User: An aromatic residue, a phenylalanine, sits midway along the strand that this GOLD domain-containing protein from an unclassified Flavihumibacter presents to a 65-residue minibinder. How does the binder fit around it?

Target sequence: MKIPVLCAVILAGAASCLKTESLPPAERLYVPITITGVAPIPDAEVGDTVSTNISVQAPNLCYKLEGFDVRSSSLGVNQFEVQAIASVPNPQRADTTCPTGIYAKDSTFKFKVSTGGRYILRYYNNQQLYRADTFEVN

Starting binder: GELVPFGFYFEDFGDDIPFPADATDEEIARFYAELARAKTRKEKRRVLRKYFPDYPFSEEEEEEQ

The two are predicted to dock like this:
Amino acid sequence: MKIPVLCAVILAGAASCLKTESLPPAERLYVPITITGVAPIPDAEVGDTVSTNISVQAPNLCYKLEGFDVRSSSLGVNQFEVQAIASVPNPQRADTTCPTGIYAKDSTFKFKVSTGGRYILRYYNNQQLYRADTFEVN
Amino acid sequence: GELVPFGFYFEDFGDDIPFPADATDEEIARFYAELARAKTRKEKRRVLRKYFPDYPFSEEEEEEQ
């Protein structure tokens, strides 16, 4: 056994073939960011790409908006639960002092509607509903 | 774990929408953990392709290779 890196021998990590503690911490962490505004989506036709402007804010300038976590809702067809996701420096890796100031960004969220019916997008901040936007697709 | 429909829309990758795919909580956590380690757009695209094989990248990004 020349190298104990193999999963079977010892590794520390068969199930995950490599244990996470054997990797250095990531430089950034993905975290939720607060949604502060959502533009309404007008009614649309099947096949359209609809869009909305979503505003986010965070308490310091280390945040960077990365995207949106979208999940189908069990409440009904064409219903989705949306959260905004940012990244921040990992405090275990960076000794960076975050600049003071409010991080604020507007982003366009686009969504192709492939089926007709009533669509509901529910936007959440920390598991609390911020806003639900409803529109019809014909 | 229990499967949930999950998708992620990157603000930087164009105007196509990713669509939900069934994933366990462990797979979603791994997605975010791998994404956190991706430093370049190319690496992020590779993570997306791994978890969303049908992700509709723009034509330039698909050619990359």

Model: That residue is the target's Phe68. The binder lays its first strand alongside, with backbone hydrogen bonds from its Gly7, Tyr9 and Glu11 to the target's Val70, Phe68 and Glu66. Its first helix rests on the target's Tyr30 and Arg71. All structures here, and every shift in binding, are computed predictions that no measurement has confirmed.

User: What happens with F6T and Y32F in the binder?

Model: The predicted effect is strongly negative, so the start remains the running best. The binder's Phe6 originally lies against the target's Asp69 and Arg71, while its Tyr32 touches the target's Tyr30 and hydrogen-bonds to Asp69. The mutant cannot be placed reliably, so its contacts are unknown and neither change can be singled out.

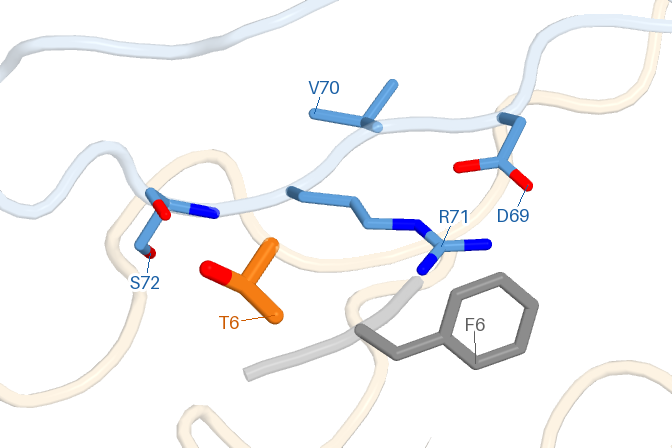
F6T, laid onto the earlier pose near the target's Asp69 and Arg71, with the old side chain gray, the new one orange and target residues blue. These views use one predicted model apiece and draw its polar contacts as dashes; the description keeps to bonds found in a majority of the models.

User: What about D16Y with A36G?

Model: This pair has a positive predicted effect and becomes the running best. On the binder's second strand, Asp16 has no lasting contact, whereas Tyr16 reaches the target's Val70. In the helix, Gly36 trades alanine's packing on the target's Tyr30 for backbone hydrogen bonds to the target's Glu27 and Arg28, perhaps because glycine allows a closer approach. The pose shifts, bringing the binder's Leu3 onto the target's Phe80 and Phe111.

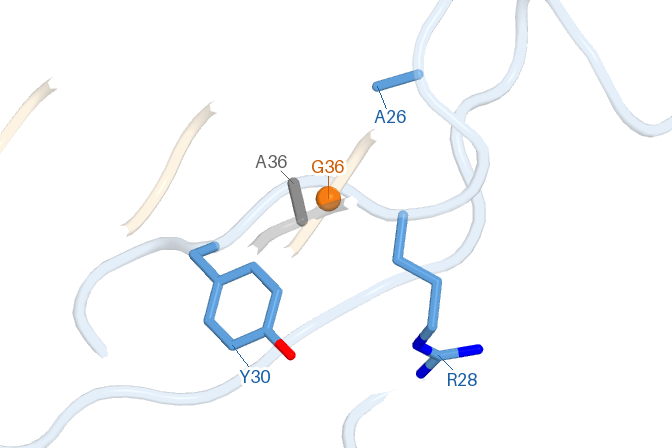
A36G near the target's Ala26, Arg28 and Tyr30.

User: And P5A with F52M on top of that?

Model: The predicted effect is negative, and both are dropped. The binder's Pro5 nestles against the target's Ser72 and Phe80; alanine makes a backbone hydrogen bond to Ser72 instead. Binder position 52 has no stable contact either way. The binder's Phe6 also loses its backbone bond to the target's Val70, so strand pairing may suffer.

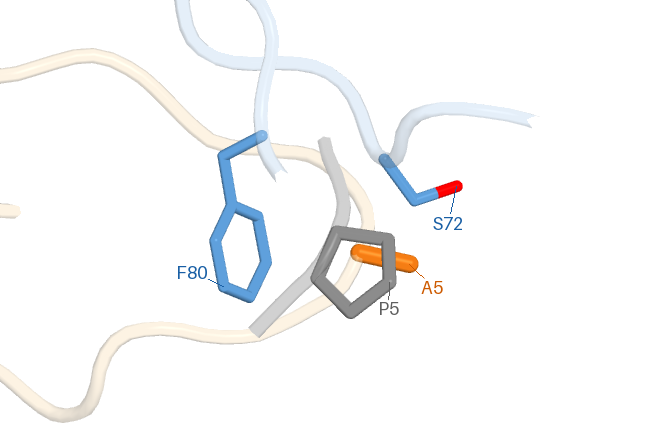
P5A beside the target's Ser72 and Phe80.

User: How do E11Q and A38V fare?

Model: Their predicted effect is strongly negative, and neither is kept. The binder's Gln11 retains glutamate's contacts with the target's Glu66 and Ser107, and Val38 loses only a grazing touch on the target's Glu27. The binder's Ile28 and Tyr32 slip off the target's Arg71 and Ile85, but the contacts at the changed positions don't explain so large a drop.

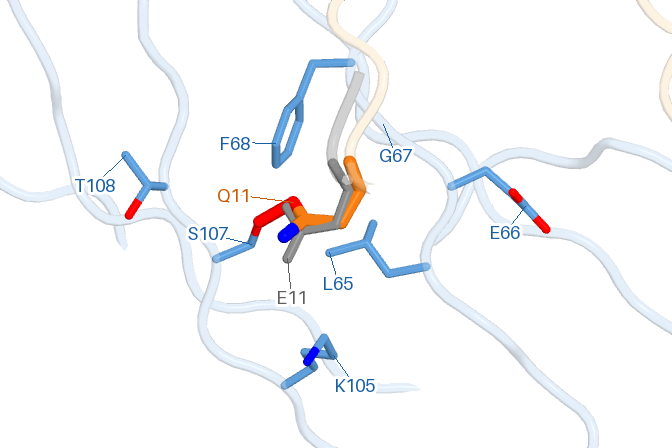
E11Q among the target's Glu66, Lys105 and Ser107.

User: Suppose the changes are F6Y and R37I.

Model: The predicted effect is neutral, leaving the running best as it is. The binder's Tyr6 keeps phenylalanine's contacts and adds the target's Ser72. At the helix end, Ile37 covers the target's Leu23 and Ala26 as arginine does, plus Pro24, suggesting that nonpolar contact suffices there.

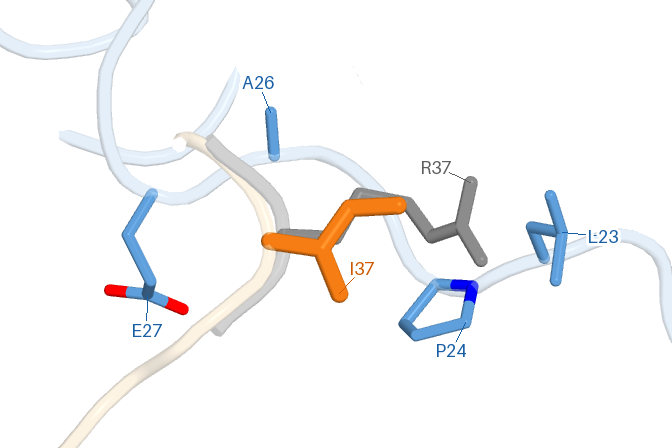
R37I against the target's Leu23, Pro24 and Ala26.

User: What of F6K with E60D?

Model: Here the predicted effect is positive, and both are carried forward. The binder's Lys6 only brushes the target's Val70 and Arg71, where phenylalanine makes firmer contact, and Asp60 stays uninvolved in the tail. Elsewhere, the binder's Pro5 gains a backbone bond to the target's Ser72, and its Glu11 a salt bridge to Lys105. The strand may settle better, though neither change is isolated.

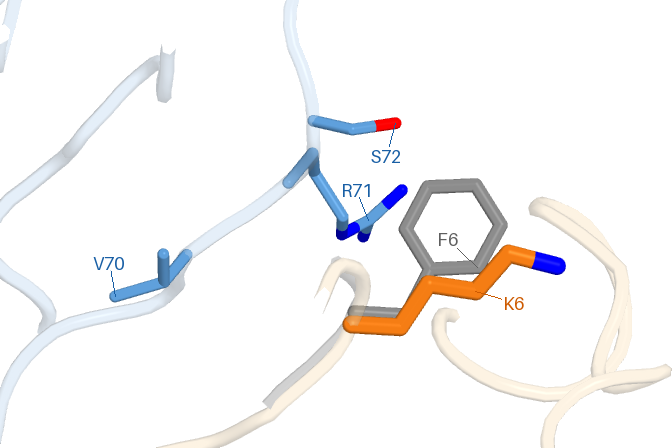
F6K near the target's Val70, Arg71 and Ser72.

User: Do G1S and R37Q make a difference?

Model: The predicted effect is negligible, so neither is adopted. The binder's first residue bonds to the target's Lys112 through its backbone, which serine does just as glycine does. Its Gln37 rests on the target's Ala26 like arginine, so the charge seems dispensable.

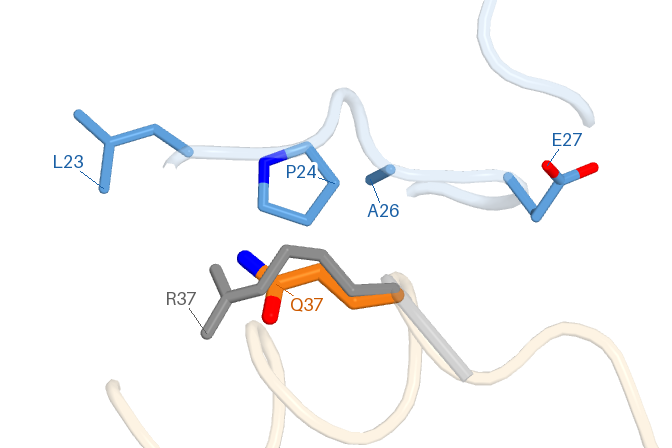
R37Q beside the target's Leu23 and Ala26.

User: How about L3M and F8Q?

Model: A large negative effect is predicted, and the running best stands. The binder's Phe8 spreads over the target's Glu66 to Asp69 and Ile85, which glutamine merely skims. Its Met3 keeps leucine's hold on the target's Phe80 and Phe111 but exchanges Tyr119 for Val70. Losing the broad ring is the likelier cause, although methionine may contribute.

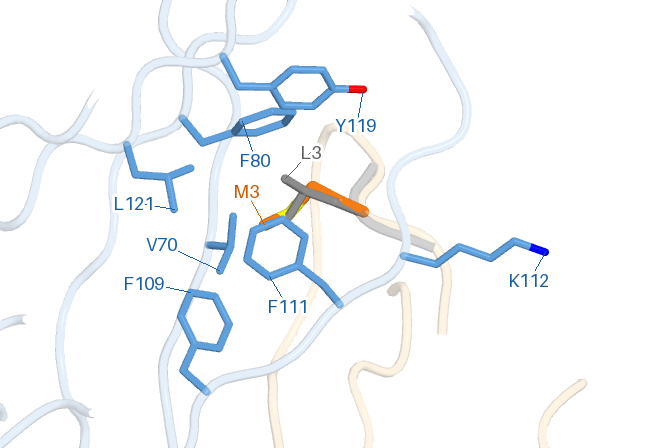
L3M among the target's Val70, Phe80, Phe111 and Tyr119.

User: And E2D with E63R?

Model: The predicted effect is neutral; neither stays. The binder's Asp2 hydrogen-bonds to the target's Ser114, where glutamate simply leans on it. Position 63, in the binder's tail, has no lasting contact with either charge.

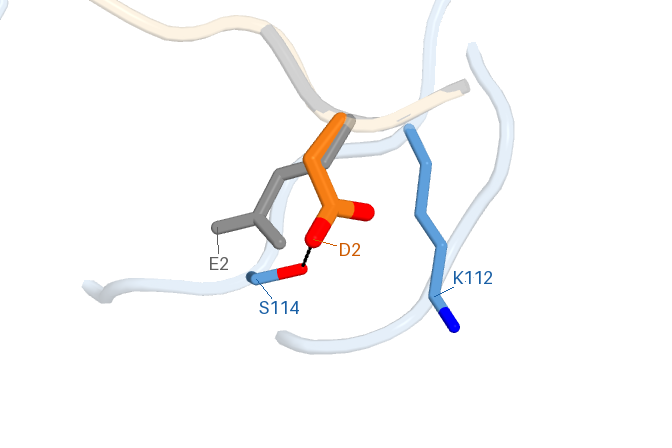
E2D near the target's Lys112 and Ser114.

User: What if G1D accompanies Y32F?

Model: The predicted effect is negative, and the pair is discarded. The binder's Asp1 preserves the backbone bond to the target's Lys112. Its Phe32 still touches the target's Tyr30 but loses Ile85 and, lacking a hydroxyl, the hydrogen bond to Asp69. Both mutants containing Y32F do worse, which suggests that the hydroxyl helps anchor the helix.

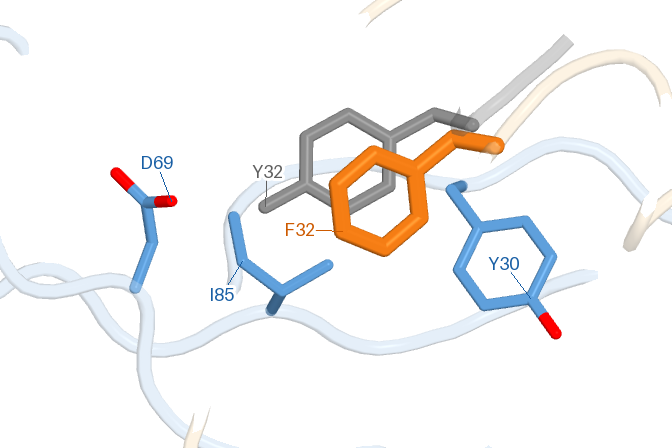
Y32F with the target's Tyr30, Asp69 and Ile85.

User: What comes of L3K and E11D?

Model: The effect is predicted to be strongly negative, so both are left behind. The binder's Leu3 sits among the target's Phe80, Phe111 and Tyr119. Lysine, whose charge is a poor match for that aromatic patch, finds no stable contact, and the binder's first residues let go too. Its shorter Asp11 still bonds to the target's Ser107 but loses the salt bridge to Lys105. Either loss could matter.

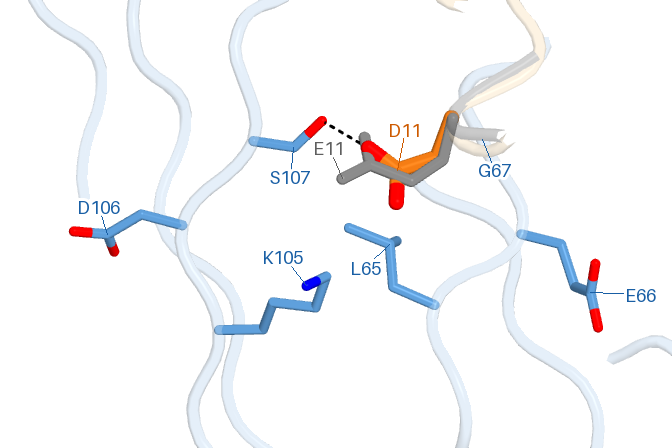
E11D near the target's Glu66, Lys105 and Ser107.

User: And Y9Q together with Y32L?

Model: That gives a strongly negative predicted effect, and the running best is unchanged. The binder's Tyr9 normally covers the target's Phe68 and Thr108 to Lys110, while its Tyr32 links the target's Tyr30, Ile85 and Asp69. With both rings gone, no trustworthy pose emerges, so their shares of the loss are unknown.

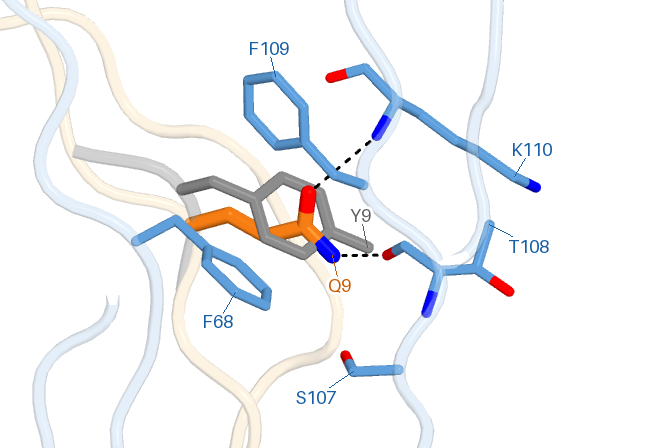
Y9Q by the target's Phe68, Thr108, Phe109 and Lys110.

User: What about Y9M with I28D?

Model: The predicted effect is negative by a wide margin, and neither is retained. The binder's Met9 reaches the target's Phe68 and Phe109 but loses Thr108 and Lys110. Its Asp28 replaces isoleucine's packing on the target's Arg71 with a salt bridge, while its Asp25 loses its own bridge to that arginine. Nonpolar contact thus seems to be given up for no net gain in charge pairing.

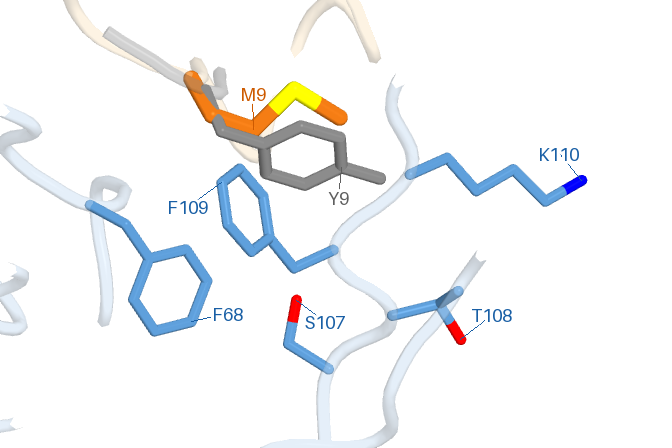
Y9M beside the target's Phe68 and Phe109.

User: How does Y9F do alongside E2D?

Model: Its predicted effect is neutral, so the running best holds. The binder's Asp2 again bonds to the target's Ser114. Its Phe9 keeps all of tyrosine's packing and loses only the hydrogen bond to the backbone of the target's Thr108. Set against the glutamine and methionine mutants, this suggests that the ring matters more than the hydroxyl here.

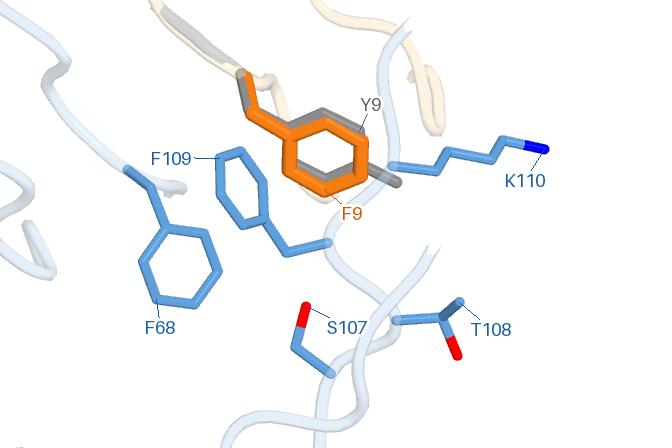
Y9F against the target's Phe68, Thr108, Phe109 and Lys110.

User: What happens with V4S and P5A?

Model: The predicted effect is positive, making this mutant the running best. The binder's Ser4, like valine, has only glancing contact near the target's Phe80, and its Ala5 keeps the backbone bond to Ser72. The binder's Lys6 now settles against the target's Arg71. These small differences don't clearly explain the gain, and since P5A also appears in a worse mutant, its value may depend on its neighbours.

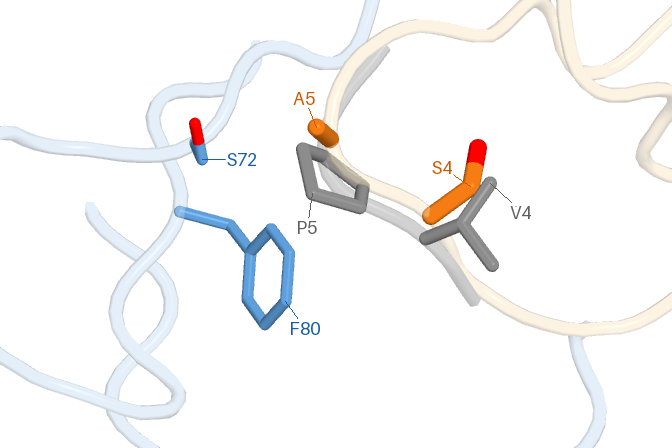
V4S and P5A near the target's Ser72 and Phe80.

User: And E27Q with S58P?

Model: No appreciable effect is predicted, and neither is taken up. Binder positions 27, in the first helix, and 58, in the tail, have no persistent target contact before or after.

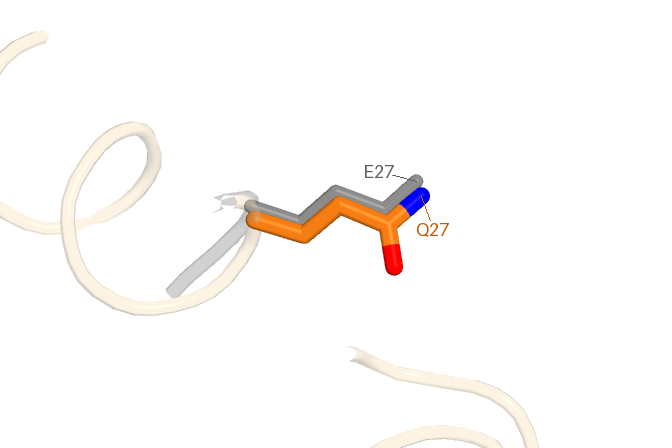
E27Q, with no target residue near enough to draw.

User: What do R30Q and E43Q do?

Model: The predicted effect is neutral, and the running best stays. These positions, one in each binder helix, do not engage the target with or without their charges.

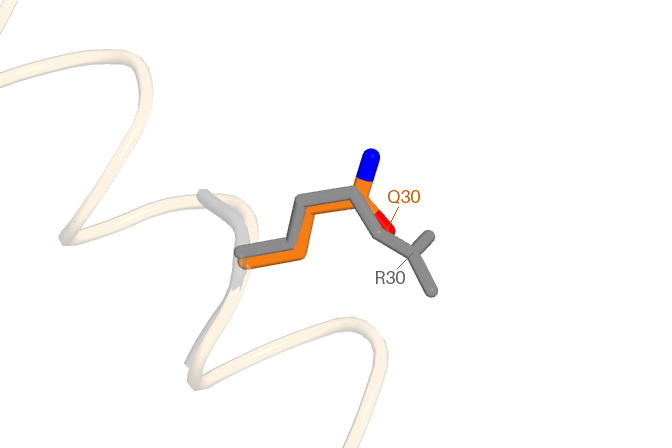
R30Q, with no target residue within drawing range.

User: How about K44R and P56E?

Model: They are neutral in predicted effect and are not kept. The binder's Lys44 forms a salt bridge with the target's Glu66 but also lies near the positive Lys64. Arginine only grazes the target's Tyr30 and Glu66, shedding an attraction and a repulsion that may cancel. Binder position 56 remains uninvolved.

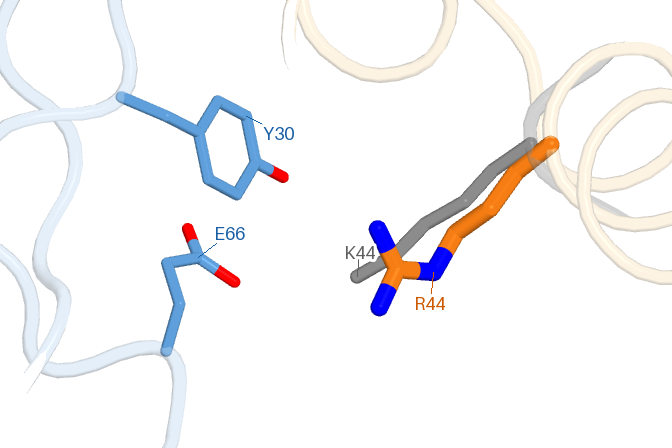
K44R near the target's Tyr30 and Glu66.

User: And E2D with L3Y?

Model: The predicted effect is strongly negative, and both are dropped. The binder's Tyr3 still meets the target's Phe80 and Phe111 but loses Tyr119 and the backbone bond to Lys112, while its Asp2 loosens from the target's Ser114. Because E2D is tolerated in other mutants, the bulkier tyrosine is the likely cause.

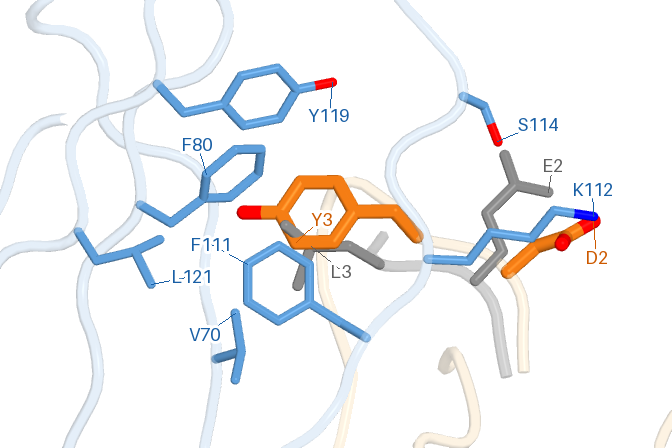
L3Y and E2D near the target's Phe80, Phe111, Lys112, Ser114 and Tyr119.

User: Which design comes out best overall?

Model: The one carrying V4S, P5A, F6K, D16Y, A36G and E60D. It is predicted to bind far better than the start, with a confidently modelled interface.

Final binder: GELSAKGFYFEDFGDYIPFPADATDEEIARFYAELGRAKTRKEKRRVLRKYFPDYPFSEDEEEEQ

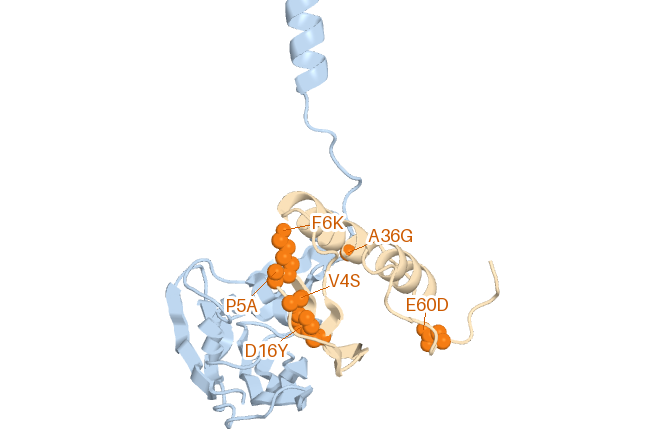
The final complex, with the target pale blue, the binder pale orange and side chains that differ from the start as orange spheres.

User: So what does this target want from a binder?

Model: The predictions favor a strand paired with the target's Glu66 to Ser72, with aromatic rings at binder positions 8 and 9: phenylalanine over the target's Ile85, and tyrosine or phenylalanine against its Phe68 and Phe109. They favor leucine at binder position 3 for the target's Phe80, Phe111 and Tyr119, and glutamate at 11, long enough to reach the target's Lys105. In the binder's helix, they favor Tyr32 for its bond to the target's Asp69 and Ile28 against the target's Arg71. The binder's Tyr16, on the target's Val70 and Phe111, and Gly36, close to the target's backbone, are favored as a pair.

Changes came in pairs, so these assignments are inferences. The predictions argue against a charged or bulky residue at binder position 3, losing the rings at 8 or 9, shortening or neutralizing Glu11, an acid at 28, and removing the hydroxyl at 32. Binder position 37 and the tested positions away from the target appear to leave much more freedom.